User: The target is an XRE family transcriptional regulator from Bacillota.

Target sequence: MIHINVERIRQARGVTKTHMAKKLNLSLQGYRHIASGSVRLDAERLKVIGLILNVNPSTFFDDKLTELVIKEIDSIGSNDSVGQPNKNKKRKPGEG

Starting binder: SELEREREFNRFYRNMSAVEEIPELRRRIRNLERYLRQVRDEDIKEIIRGNIELYRRRVAELEAAQ

Predicted complex (target, then binder):
């Protein structure tokens, strides 16, 4: 379920529902309807959510990929400096 | 434009992919193909198709490098 994966990644990134709502030009209650699955997400909002959360929007369609992304987010943000021999993955978004 | 943003999204995905093994990339393709049959929104279909092509191209690159 797409909205569950959006919320899991939002929480992992430390982004508030208020911030999501602001960036999507929605009220907080409007975003809460998206987060709960009461309102279906369209392509435009999916693309914007992907930008806010720094993931490809197709990630939200893939429960396993969402889990992998969350593990990568948690790994970068916490402890395992010994397990991080290459941190260049974050630097590549600006050039293709 | 929206195409430039979608291209930029795909770059982020490639840089953030936790696993680039051929079996995992093929799993992602199969999952997106399943969604492509279910989704009715043409704009969402285009997002899904773009990522299927990206994954297929990456699989081909890895196979050629094996």
């Amino acid at each position: 379920m797409i909205h569950i994966n959006v919320e899991r990644i939002r929480q992992a990134r430390g982004v508030t529902k208020t911030h999501m709502a602001k960036k999507l030009n929605l009220s907080l209650q409007g975003y809460r309807h998206i987060a709960s699955g009461s309102v279906r997400l369209d392509a435009e909002r999916l693309k914007v959510i992907g930008l806010i959360l720094n993931v490809n929007p197709s990630t939200f369609f893939d429960d396993k990929l969402t889990e992998l992304v969350i593990k990568e987010i948690d790994s970068i943000g916490s402890n395992d400096s010994v397990g991080q021999p290459n941190k260049n993955k974050k630097r590549k978004p600006g050039e293709g | 434009s929206e195409l430039e943003r979608e291209r930029e999204f795909n770059r982020f995905y490639r840089n953030m992919s936790a696993v680039e093994e051929i079996p995992e990339l093929r799993r992602r393709i199969r999952n997106l193909e399943r969604y492509l049959r279910q989704v009715r929104d043409e704009d969402i279909k285009e997002i899904i198709r773009g990522n299927i092509e990206l994954y297929r191209r990456r699989v081909a690159e890895l196979e050629a490098a094996q």

All structures and binding changes here are computed, not measured.

What happens if the binder takes R to Y at position 5 and R to Y at position 11?

Reply: The pair is predicted to boost binding and becomes the best design so far. In the binder's first helix, R5 only grazes the target's L51 and R11 has no stable contact. Neither tyrosine finds a steady partner, and binder F9 leaves target P57, so the contacts don't explain the gain.

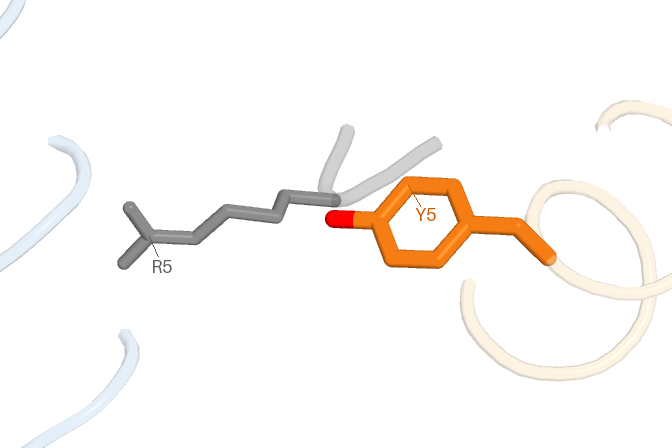
R to Y at position 5, with no target residue near enough to draw; close-ups show old side chains gray, new ones orange and target residues blue. Here and below, any dashes link polar atoms that lie close in one sampled model; the description keeps to bonds found in a majority of the models.

User: What about reverting just one, Y to R at position 11?

Reply: Predicted binding is weaker, and the variant has no reliable placement on the target. Y11 stays: it appears to contribute even without a steady contact.

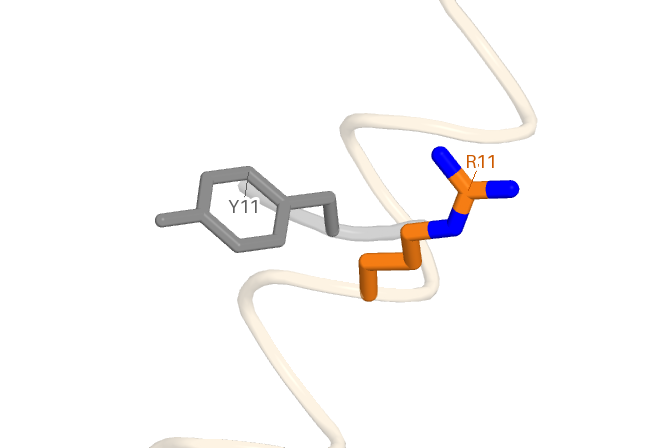
Y to R at position 11, with no target residue within drawing range.

User: And E to F at position 24?

Reply: It underperforms badly in silico. E24, in the binder's second helix, just brushes target L68. Phenylalanine might seem a natural partner for leucine, but no dependable complex emerges, leaving the cause unclear.

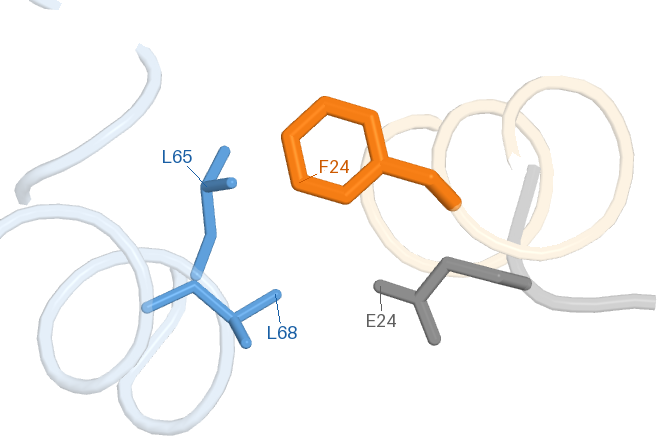
E to F at position 24, overlaid on the earlier pose with target L65 and L68.

User: How does I to R at position 47 fare?

Reply: It is predicted to bind far worse. I47, in the binder's third helix, rests against target A43 and K47, and with arginine the placement becomes uncertain. A long, charged side chain probably suits this packing site poorly.

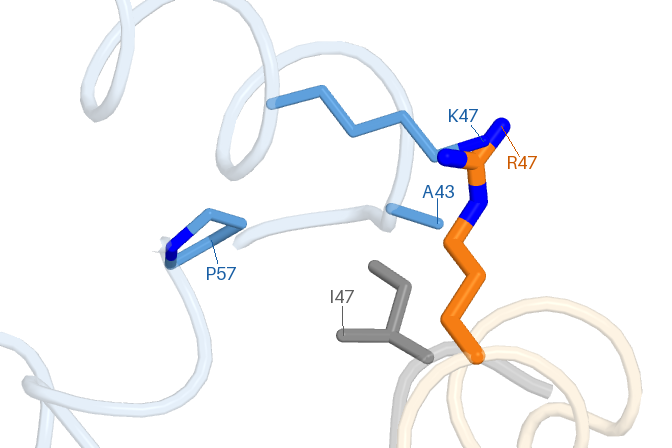
I to R at position 47, overlaid on the earlier pose with target A43, K47 and P57.

User: What does I to H at position 44 do?

Reply: It is predicted to diminish binding sharply. Binder I44, one turn from I47, nestles against target D42, A43 and F61. Histidine gives no trustworthy pose, perhaps because its polar ring cannot replace a branched hydrocarbon against alanine and phenylalanine.

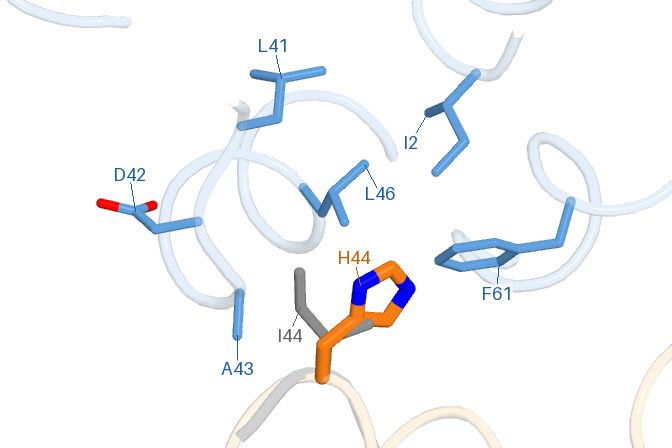
I to H at position 44, overlaid on the earlier pose with target D42, A43, L46 and F61.

User: And I to E at position 47?

Reply: Predicted binding is much weaker, again without a settled pose. Glutamate could in principle pair with target K47, but both charges now fare poorly here. The binder's isoleucine likely uses the lysine's hydrocarbon stem, along with A43, as a nonpolar surface.

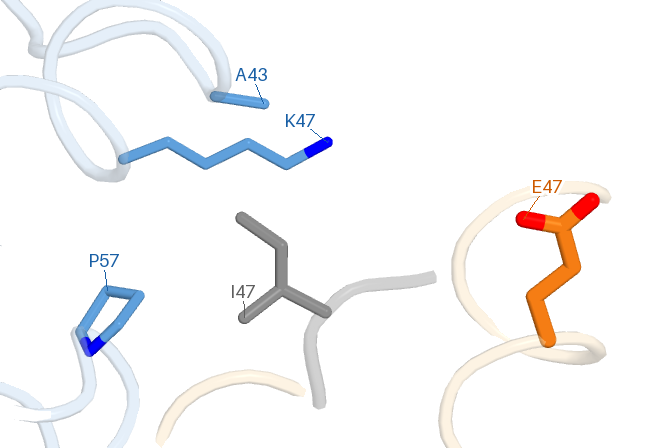
I to E at position 47, overlaid on the earlier pose with target A43, K47 and P57.

User: What about L to K at position 32?

Reply: This variant underperforms heavily in silico. L32, in the binder's second helix, only skims target S58 and F61, yet lysine leaves no convincing complex. A charge may be costly beside that aromatic ring, or may disturb the binder's own packing.

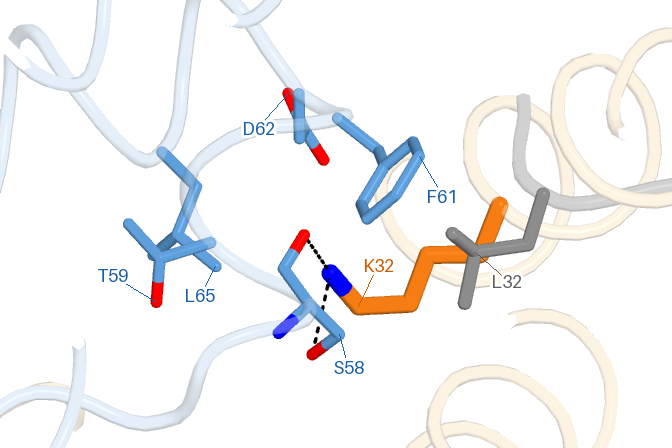
L to K at position 32, with target S58, F61 and D62.

User: How about N to R at position 51?

Reply: It is predicted to bind far better and becomes the best design so far. N51, in the binder's third helix, hydrogen-bonds to target N56 and S58. Arginine gives up N56, keeps the bond and packing with S58, and reaches L65.

The binder also repositions: its Y11 meets target E72, its I47 meets P57, and its R28 moves from L65 to K64, while its R27 loses K64 and a salt bridge to D62. The benefit may come from this whole rearrangement as well as arginine's reach.

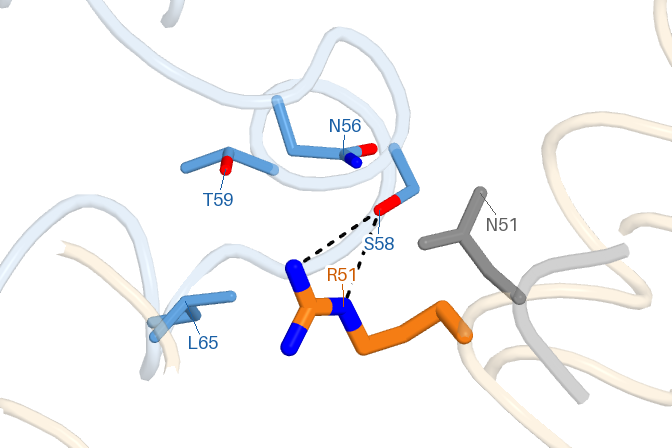
N to R at position 51, with target N56, S58, T59 and L65.

User: And E to M at position 8?

Reply: Predicted binding is far weaker. In the best design so far, E8 on the first helix lies against target V55 and hydrogen-bonds to T59 and the backbone of N56. Methionine cannot reproduce those bonds, which plausibly explains the loss. The binder shifts, M8 only grazes target E72, and binder Y11 loses that residue.

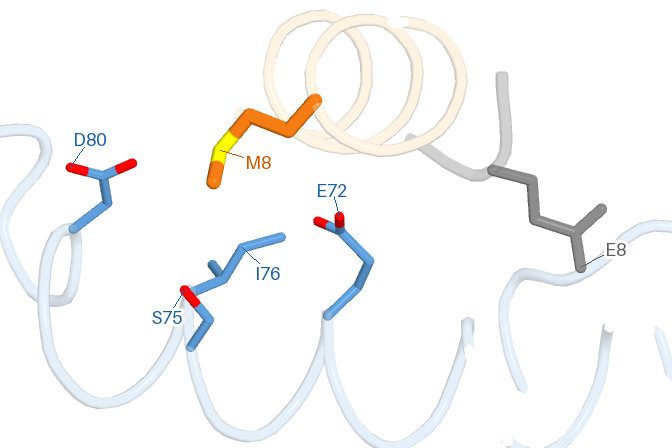
E to M at position 8, with target E72, S75, I76 and D80 in the new pose.

User: What happens with I to G at position 47?

Reply: It is predicted to diminish binding greatly. Binder I47 now touches target A43, K47, P57, S58 and F61, whereas glycine hardly reaches N56 and S58. As the pose moves, binder R51 loses S58 and I44 loses D42. Binder V39 gains target F61, and D41 gains A43 and a salt bridge to K47, apparently too little to compensate. Glycine may also loosen the helix.

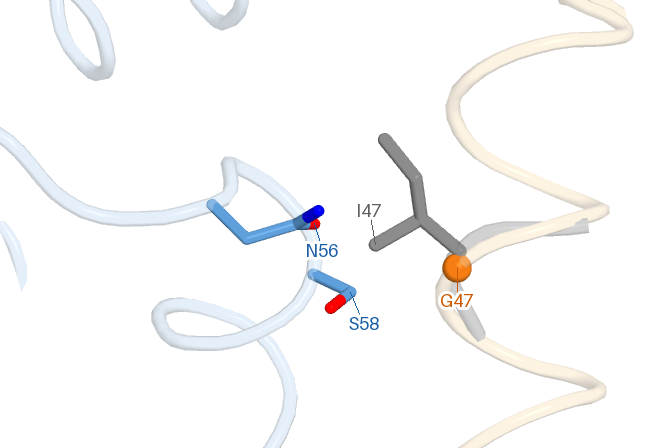
I to G at position 47, with target N56 and S58 in the new pose.

User: What about R to D at position 28?

Reply: It is predicted to bind much worse. R28, in the binder's second helix, leans on target K64, and aspartate yields no reliable pose. Repulsion from the target's nearby D62 is one possible reason.

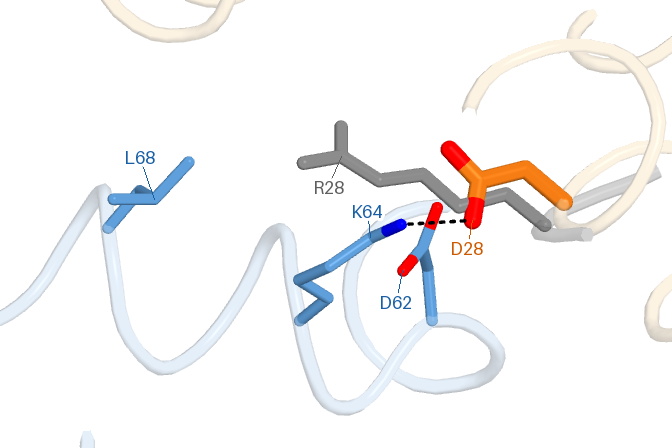
R to D at position 28, with target D62, K64 and L68.

User: And R to S at position 28?

Reply: This outperforms in silico and becomes the best design so far. Binder S28 trades the packing against target K64 for a hydrogen bond to D62. The pose adjusts, and binder R51 leaves target L65. A small, neutral hydroxyl plausibly fits between the target's opposite charges, donating a bond that aspartate cannot.

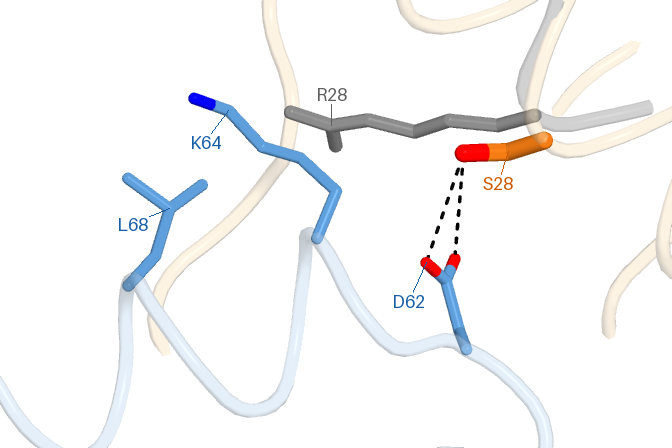
R to S at position 28, with target D62, K64 and L68.

User: What does Y to R at position 5 do?

Reply: Predicted binding is weaker. In the current pose, binder Y5 packs against target L51 and hydrogen-bonds to the backbone of K47. Arginine keeps neither contact, although the shifted binder brings its Y11 against target V55. Tyrosine stays, its ring and hydroxyl apparently both useful.

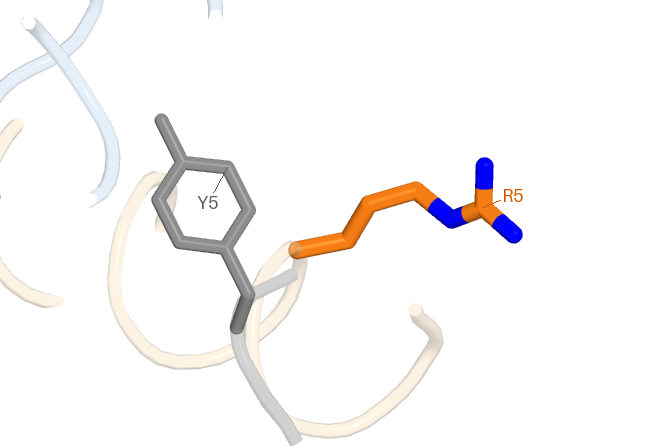
Y to R at position 5, with no target residue close enough to show.

User: How about E to F at position 24 with Y to F at position 55?

Reply: The pair is predicted to bind far worse. Where binder E24 only brushes target K64, F24 covers K64, L65 and L68. On the third helix, Y55 packs against and hydrogen-bonds to target D62, but F55, lacking the hydroxyl, moves to L65. The shift also brings binder E8 to target N56 and Y11 to I76. Losing the D62 bond may hurt, but F24 alone also fares poorly in an earlier design, so the blame cannot be divided.

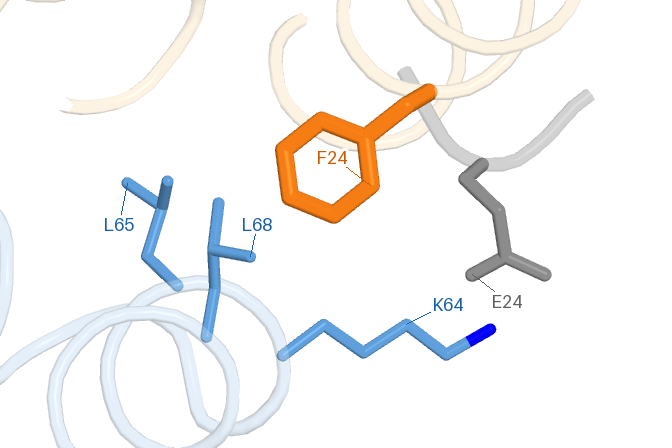
E to F at position 24, with target K64, L65 and L68.

User: And I to F at position 47?

Reply: It underperforms by a wide margin in silico. Phenylalanine keeps isoleucine's contacts with target A43, K47 and P57 and swaps S58 for L46, while the binder shifts and its F12 meets target N56. Since arginine, glutamate and glycine also fare poorly, the site seems to need isoleucine's shape as well as its nonpolar character.

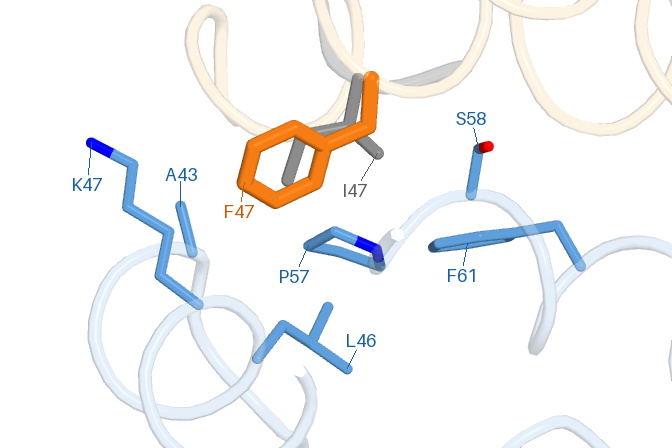
I to F at position 47, with target A43, L46, K47, P57, S58 and F61.

User: What about F to K at position 12 with Y to T at position 55?

Reply: Together they are predicted to diminish binding severely. Binder F12 sits against target N54 and V55, whereas K12 lands on L65, L68 and V69 and forms a salt bridge with E72. T55 loses tyrosine's hold on target D62 without a steady replacement, and binder I47 slips off A43 and P57. The new contacts seem not to repay the displacement, though neither mutation can be singled out.

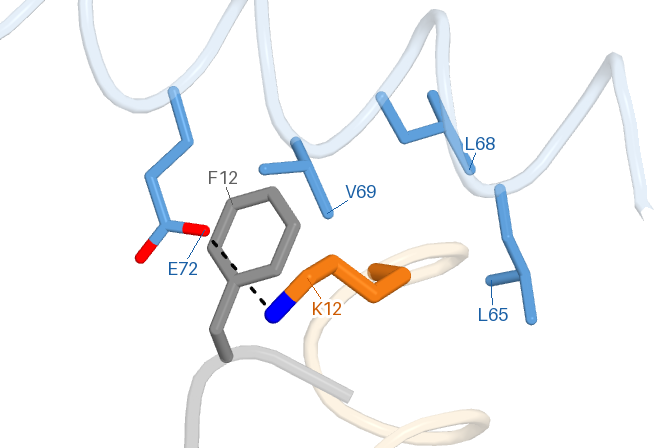
F to K at position 12, with target L65, L68, V69 and E72 in the new pose.

User: Which design is best overall, and what does this target want?

Reply: The best carries Y5, Y11, S28 and R51. It is predicted to bind far better than the start, with a confidently modelled interface.

Final sequence: SELEYEREFNYFYRNMSAVEEIPELRRSIRNLERYLRQVRDEDIKEIIRGRIELYRRRVAELEAAQ

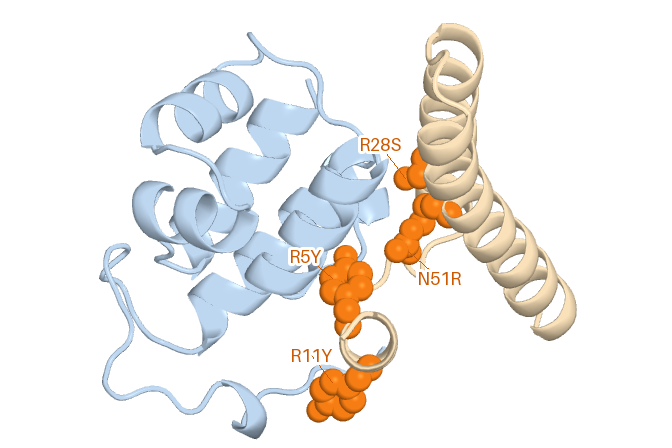
The final complex, with the target pale blue, the binder pale orange and the changed side chains as orange spheres.

The predictions favor a nonpolar centre: binder I44 and I47 on the patch around target A43, P57 and F61, with L32, Y35 and I48 also meeting F61. Beside it, they favor arginine at binder position 51, bonding to target S58, and serine at 28 and tyrosine at 55, both bonding to D62.

On the first helix, they favor Y5 against target K47 and L51, with F9, F12 and Y13 along the stretch from N54 to P57. Y11 and E8 are also worth keeping, though neither has a steady contact in the final pose.

They disfavor charge at binder positions 32 and 47, glycine or phenylalanine at 47, histidine at 44, aspartate at 28, methionine at 8 and phenylalanine at 24. Added contacts alone are a poor guide, since several variants gain some and are still predicted to bind much worse.